Student: What is the target, and where is the site?

Tutor: It is a DUF6504 domain-containing protein from Arthrobacter mobilis. The site spans several strands and adjoining loops, mixing aromatic and charged side chains.

Student: Here is the target sequence: MTAMMQETTTAALDEPAEIRFGARGEPLAVRWRDRVWPVAGEVQHWFGRRPWWKAGLPGGRGRASLVETEFWRLPVRAAATSPLRTLELCRDPRTEGWRLAKVTDAA

And here is the starting binder, a nanobody: DVQLQASGGGSVQAGGSLRLSCVASQNLPEGYRLGWYRQVPGSQRERVALIAAGKTYYAGSVEGRFTISRDNAKNSIYLQMNNLKPEDSAVYYCRAENNRTYWGQGTQVTVSS

Predicted starting complex, target first:
């Protein structure tokens, strides 16, 4: 029997969110759509280049620019018995806020 | 409130080194996200280096040349800048963030070719 691949569903988003950090700098929870999502597992943190729309760039019209962007990938649960979901958030260089960029649900 | 004072900027020829310092008005516990940013007039401020959750991160343009560090006893954050290039010229700002954000006033770095 072939190993069962766990099905996941990924949605691309661009919505405001907040990350609450603990005393050691660890992400503890995400606030998104007026709901709190506690972090429920191992987190990932990295920087990557991501396009952001920016008007008035030197030499031209407004267009997307690649900007070094901070990312978190956070496993979260609404409650202990809830399905795990994974939230990917990035730091918006235009506002210094967090944006929820992807949600991945386990099937 | 945390107040941050950045210093150590100056003029240097390409290939040179500078060390920036940022002194905080109070202790910066390990949970603070500590960083250095830089800005050229007419551009957005960009992150150069970050300490978060015990790990360090660098912009690709400075990786291998710059080193961020902290000294908890002195409430200080440092940026060691080696092999400086003219494109590194900017005002450098330190930043400390827990669930609130604090900025230093900036220190000018000018690298001549």
């Amino acid at each position: 029997m072939t190993a069962m691949m766990q099905e996941t569903t990924t949605a691309a988003l661009d919505e405001p969110a907040e990350i609450r950090f603990g005393a050691r700098g660890e992400p503890l929870a995400v606030r998104w759509r007026d709901r709190v999502w506690p972090v429920a597992g191992e987190v990932q943190h990295w920087f990557g280049r991501r396009p952001w729309w920016k008007a008035g760039l030197p030499g031209g019209r407004g267009r997307a620019s690649l900007v070094e962007t901070e990312f978190w990938r956070l496993p979260v649960r609404a409650a202990a018995t809830s399905p795990l979901r994974t939230l990917e958030l990035c730091r918006d260089p235009r506002t210094e806020g967090w944006r929820l960029a992807k949600v991945t649900d386990a099937a | 409130d945390v107040q941050l004072q950045a210093s150590g900027g100056g003029s240097v020829q390409a290939g040179g080194s500078l060390r920036l310092s940022c002194v905080a008005s109070q202790n910066l516990p390990e949970g603070y996200r500590l960083g250095w940013y830089r800005q050229v007039p007419g551009s957005q401020r960009e992150r150069v280096a970050l300490i978060a959750a015990g790990k360090t991160y660098y912009a690709g343009s400075v990786e291998g040349r710059f080193t961020i560090s902290r000294d908890n006893a002195k409430n200080s954050i440092y940026l060691q800048m080696n092999n400086l290039k003219p494109e590194d010229s900017a005002v450098y700002y330190c930043r400390a963030e827990n669930n609130r954000t604090y900025w230093g006033q900036g220190t000018q770095v000018t690298v001549s070719s």

How do they meet?

Tutor: Numbering each chain sequentially, without an antibody scheme, the binder's Arg47, Leu50 and Tyr57 lie against target Phe47. Its Arg33, Arg95 and Glu97 form salt bridges with target Glu70, Glu96 and Arg91, respectively. All structures and outcomes here are model predictions, so experiments might show something different.

Student: Would the G31D mutant bind less well than its parent, the starting design?

Tutor: Yes, far less well by prediction. Gly31 in the binder's CDR1 grazes the target loop of Ala23, Arg24 and Gly25. With aspartate, no reliable binding mode emerges. Perhaps this spot needs glycine's small size or flexible backbone.

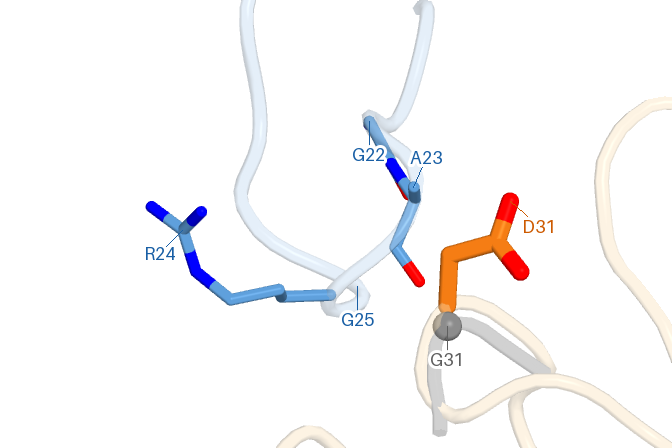
G31D overlaid on the parent's pose near target Ala23, Arg24 and Gly25, with the old side chain gray, the new one orange and target residues blue. The close-ups each come from a single predicted structure, whose polar contacts are dashed; the text follows the consensus of the predictions, so the two can differ.

Student: Would A59R with N99D leave the binder binding any differently?

Tutor: Yes, much more weakly, the model predicts. Ala59 in CDR2 has no stable contact, while Asn99 in CDR3 brushes target Ile19, Arg20 and Phe21. The mutant cannot be placed reliably, and neither new charge can be blamed alone.

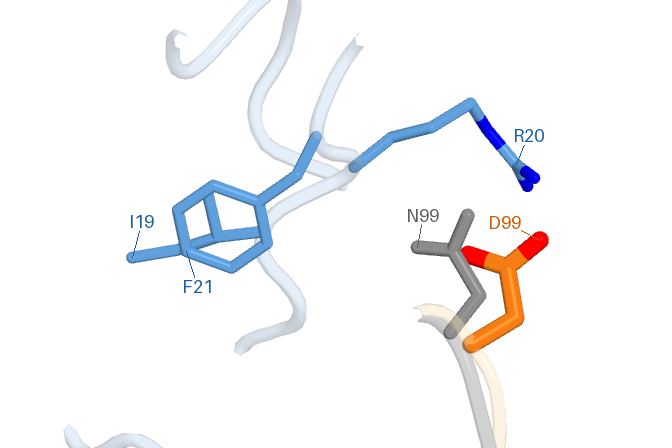
N99D overlaid on the parent's pose beside target Ile19, Arg20 and Phe21.

Student: Is complex formation favoured or disfavoured by L50F with N99I?

Tutor: Disfavoured, as computed. Leu50 in CDR2 rests against target Phe47, and Asn99 is only lightly engaged. Both replacements are hydrophobic, but the mutant's position is uncertain and their effects cannot be separated.

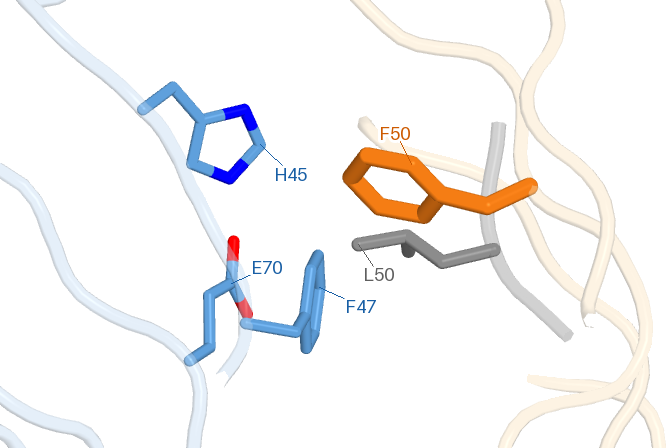
L50F beside target His45, Phe47 and Glu70.

Student: Are E30N and G31T together tolerated without loss of affinity?

Tutor: No, predicted affinity falls. Glu30 in CDR1 skims target Arg24, and Gly31 sits by the same loop. The pair removes a negative charge and adds a branched side chain, leaving no dependable pose. Either could be responsible.

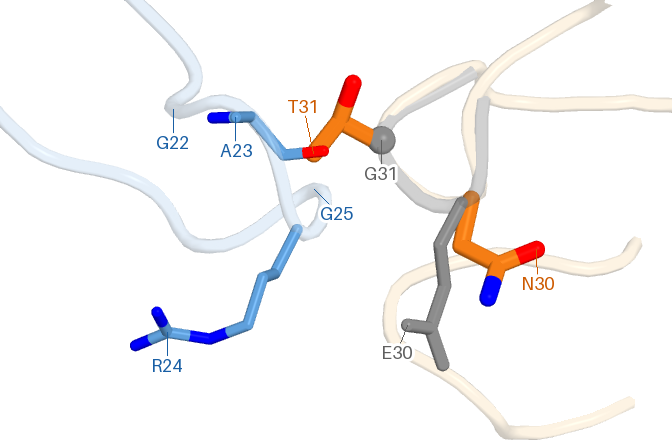
E30N and G31T overlaid on the parent's pose near target Gly22 through Gly25.

Student: Does the A53L mutant bind less well than the parent?

Tutor: No, it is predicted to bind better. Ala53 in CDR2 makes no lasting contact, whereas leucine reaches target Gly25, His45 and Trp72, plausibly filling vacant space beside the rings. Binder Arg95 also settles against target Glu96, and Asn99 against target Arg20. This mutant becomes the parent.

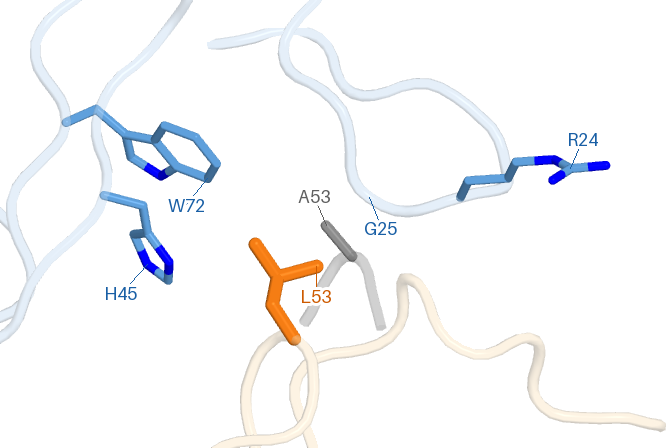
A53L among target Arg24, Gly25, His45 and Trp72.

Student: Would the G31P mutant bind less well than this parent?

Tutor: Yes, the prediction is weaker binding. Proline presses against target Ala23 and Arg24, which glycine only grazes. Elsewhere, binder Trp103 gains packing against target Glu96 while Arg95 loses it. Proline's bulk or rigidity may cost more than the closer contact returns.

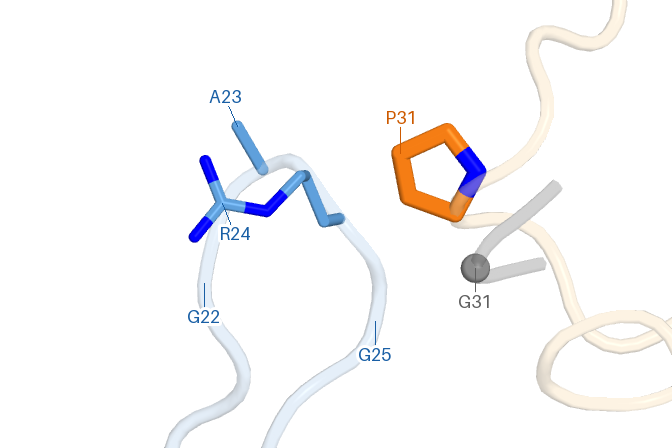
G31P beside the target loop from Gly22 to Gly25.

Student: Would Y57E change how strongly it binds?

Tutor: Yes, it is expected to bind more weakly. Tyr57 in CDR2 lies against target Phe47 and Glu68. Glutamate still touches both, but gives up the aromatic ring and brings a negative charge near Glu68. Both probably hurt.

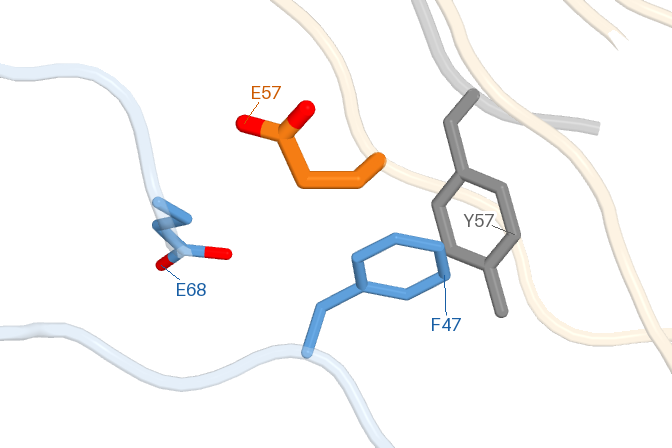
Y57E next to target Phe47 and Glu68.

Student: Does L50H favour or disfavour the complex?

Tutor: It disfavours it in the model. Histidine keeps leucine's contact with target Phe47, but binder Arg47 loses its hydrogen bond to the target's Glu68 backbone. A small polar ring may be a poorer partner for Phe47, with no new bond to compensate.

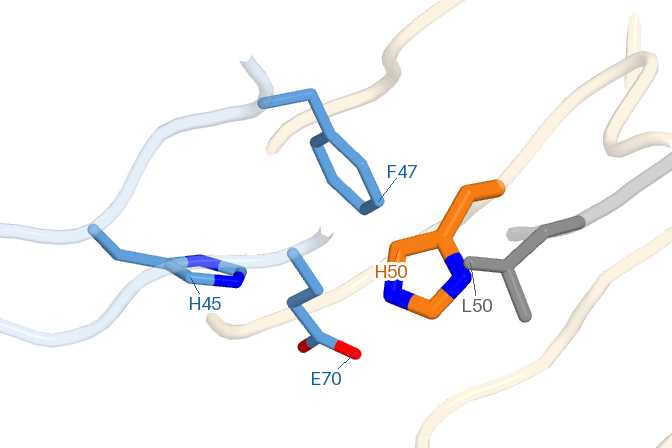
L50H with target His45, Phe47 and Glu70.

Student: Is R95Y tolerated without loss of affinity?

Tutor: No, computed affinity drops. Arg95 in CDR3 lies against target Glu96 and forms a salt bridge with it, despite sitting near the positive target Arg91. Tyrosine holds no steady contact, so the lost pairing apparently outweighs any relief from repulsion.

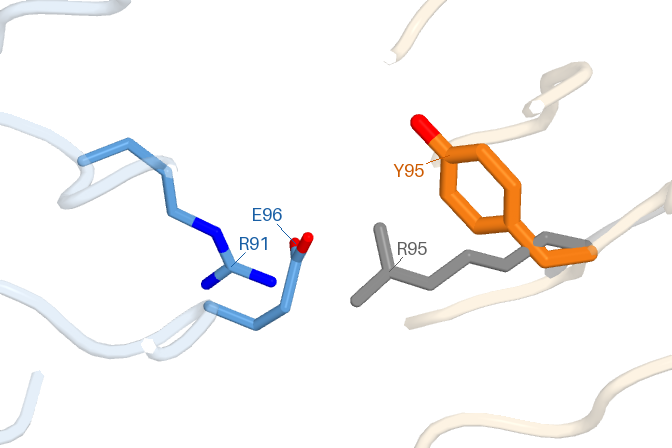
R95Y near target Arg91 and Glu96.

Student: Does the A52V mutant bind less well than the parent?

Tutor: No, modelled binding improves. Position 52 in CDR2 touches target Phe47 as either alanine or valine. No new partner appears, but the extra methyl groups may fit the ring more snugly. Val52 joins Leu53 in the parent.

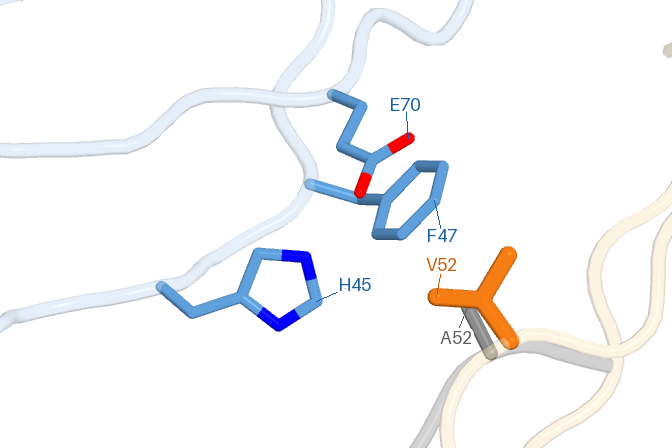
A52V beside target His45, Phe47 and Glu70.

Student: Would the G31E mutant bind less well?

Tutor: Yes, far less well, the model says. Unlike glycine, glutamate nestles against target Ala23 and Arg24, with a backbone-to-backbone hydrogen bond to Ala23. But the whole binder shifts. Its Tyr37 loses both packing and a hydrogen bond with target Glu96, and its Arg47 trades a backbone hydrogen bond for a salt bridge at target Glu68. Binder Arg47 also gains target Phe47, and Gln44 bonds to the target's Pro93 backbone. These gains apparently cannot pay for the displacement.

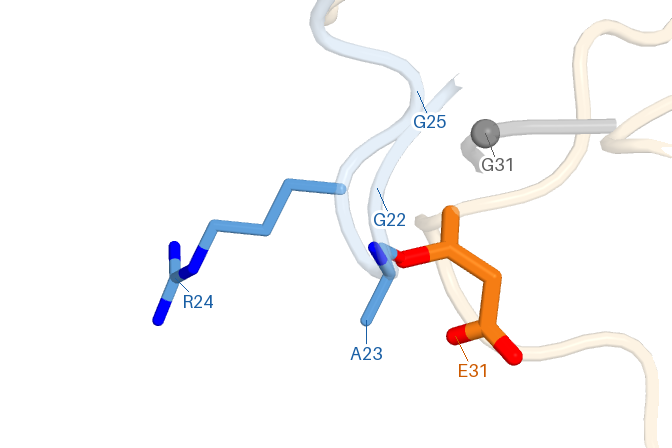
G31E beside target Gly22, Ala23, Arg24 and Gly25.

Student: Would T56P make any difference to binding?

Tutor: Essentially none is predicted. Neither threonine nor proline at this CDR2 position steadily touches the target. Contacts elsewhere reshuffle: binder Tyr37 leaves target Glu96, for example, while Val52 gains target His45. The parent keeps Thr56.

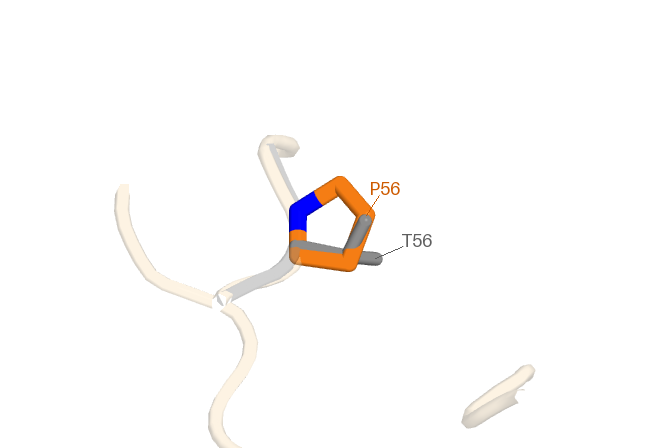
T56P with the parent overlaid on the mutant's pose and no target residue close enough to draw.

Student: Is complex formation favoured or disfavoured by L53M?

Tutor: The prediction is that it is disfavoured. In this parent, Leu53 rests on target Trp72, whereas methionine lies against target Gly25 and Glu26. Among other changes, binder Tyr37 loses its hydrogen bond to target Glu96. Leucine's branched shape seems to suit Trp72 better than a flexible chain does.

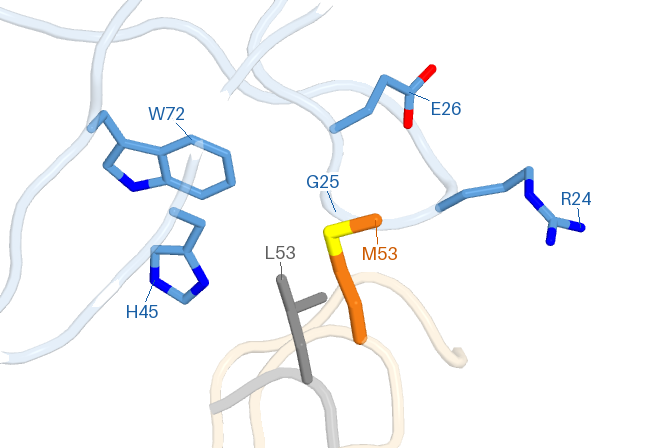
L53M among target Gly25, Glu26, His45 and Trp72.

Student: Can the binder take E97W without losing affinity?

Tutor: No, the predicted loss is large. Glu97 in CDR3 forms a salt bridge with target Arg91. Tryptophan removes that charge and adds considerable bulk, and the model finds no convincing placement. Both changes could contribute.

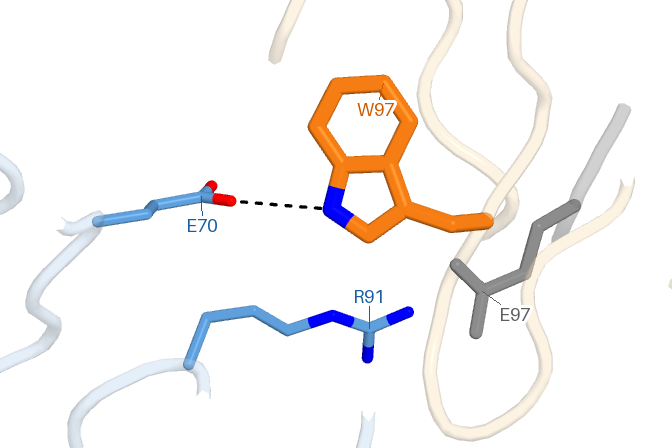
E97W near target Glu70 and Arg91.

Student: Does the G31M mutant bind less well than the parent?

Tutor: Yes, far less well as modelled. Glycine's light touch on the target loop gives way to an uncertain pose. Acidic, cyclic and now flexible hydrophobic replacements all fare worse, suggesting a need for glycine itself.

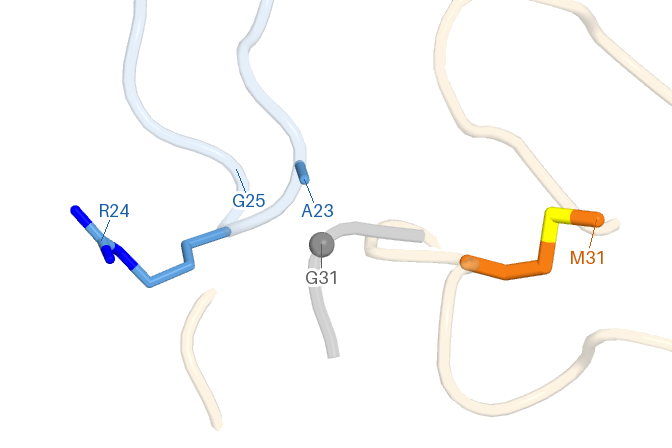
G31M overlaid on the parent's pose by target Ala23, Arg24 and Gly25.

Student: Would the mutant with L50Y and T101A bind less well?

Tutor: No, it is expected to bind better. Tyr50 keeps leucine's contact with target Phe47 and also reaches target Glu70, lying against it and forming a hydrogen bond. Position 101 in CDR3 has no stable contact before or after. Binder Arg47 loses its bond to the target's Glu68 backbone and approaches the like-charged target Arg91. Tyrosine offers a bond to Glu70 that phenylalanine cannot make and histidine does not, a plausible explanation, though neither mutation is tested alone. Both enter the parent.

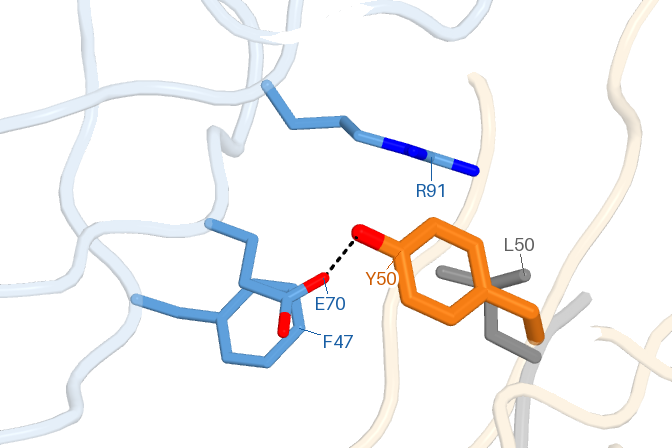
L50Y with target Phe47, Glu70 and Arg91.

Student: Would Y57H leave binding any different?

Tutor: Yes, weaker by prediction. Histidine keeps tyrosine's contacts with target Phe47 and Glu68 and adds a hydrogen bond to Glu68. However, binder Lys55 loses its hydrogen bond to target His45, and Arg33 its packing against target Glu70. As with glutamate here, losing tyrosine's larger ring may be the cost.

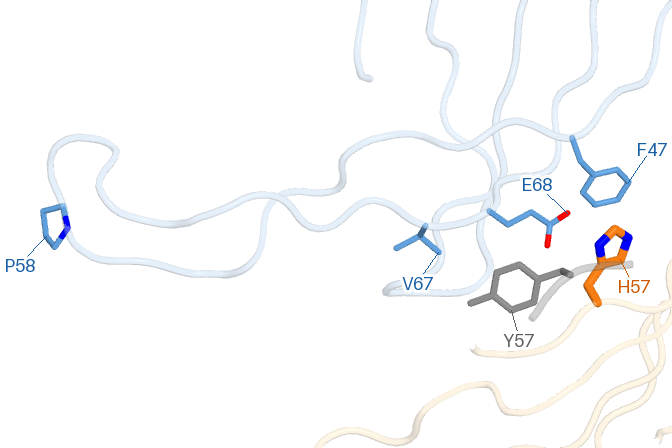
Y57H beside target Phe47, Val67 and Glu68.

Student: Does N98L favour or disfavour the complex?

Tutor: It disfavours it, as computed. Asn98 in CDR3 hydrogen-bonds to the backbone of target Gly22. Leucine's side chain cannot, and leans on target Phe21 instead. Binder Pro29, Arg33 and Leu53 also lose packing against target Arg24, Glu70 and His45, respectively. The asparagine may help hold the binder in register.

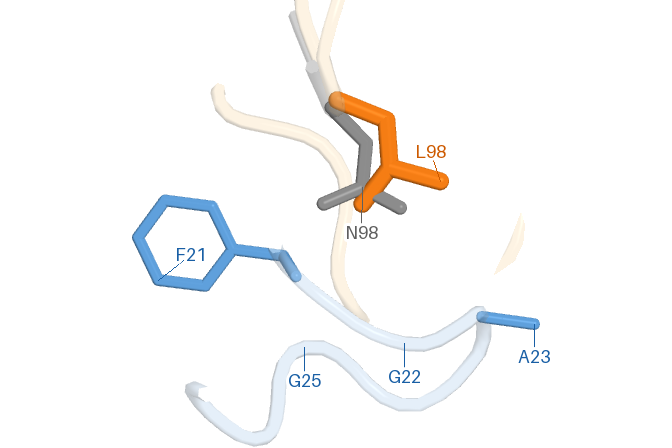
N98L near target Phe21, Gly22, Ala23 and Gly25.

Student: Which design comes out best overall?

Tutor: The one carrying L50Y, A52V, A53L and T101A. It is predicted to bind far better than the start, though confidence in its interface is only moderate.

Its sequence is: DVQLQASGGGSVQAGGSLRLSCVASQNLPEGYRLGWYRQVPGSQRERVAYIVLGKTYYAGSVEGRFTISRDNAKNSIYLQMNNLKPEDSAVYYCRAENNRAYWGQGTQVTVSS

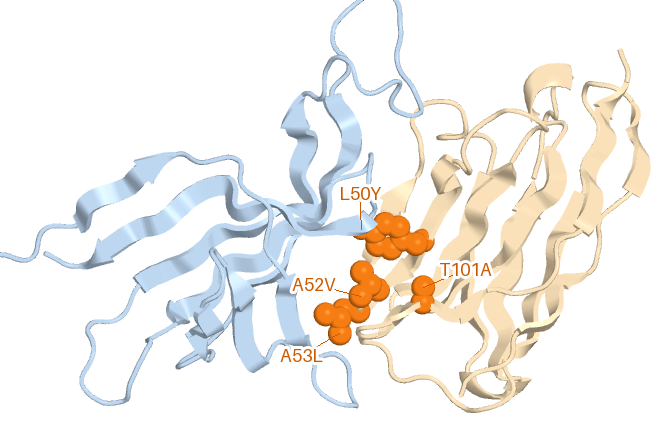
The final complex, with the target pale blue, the binder pale orange and side chains that differ from the start as orange spheres.

Student: So what does this target want from a binder?

Tutor: The predictions favour a CDR2 that covers the target's aromatic residues. Tyr50, Val52 and Tyr57 surround target Phe47, with Tyr50 also bonding to target Glu70, while the branched Leu53 meets target His45 and Trp72.

Around that patch, they favour matched polar partners: acidic Glu97 for target Arg91, basic Arg95 near target Glu96, and Asn98 for the target's Gly22 backbone. The best model loses the Arg95 salt bridge, however, and has framework Arg47 and Tyr37 engaging Glu96. Binder Arg33 also pairs with target Glu70, though it is never varied.

The predictions argue against replacing Gly31, putting histidine at 50 or methionine at 53, exchanging Tyr57 for histidine or glutamate, and swapping the polar residues at 95, 97 and 98 for bulky hydrophobic ones.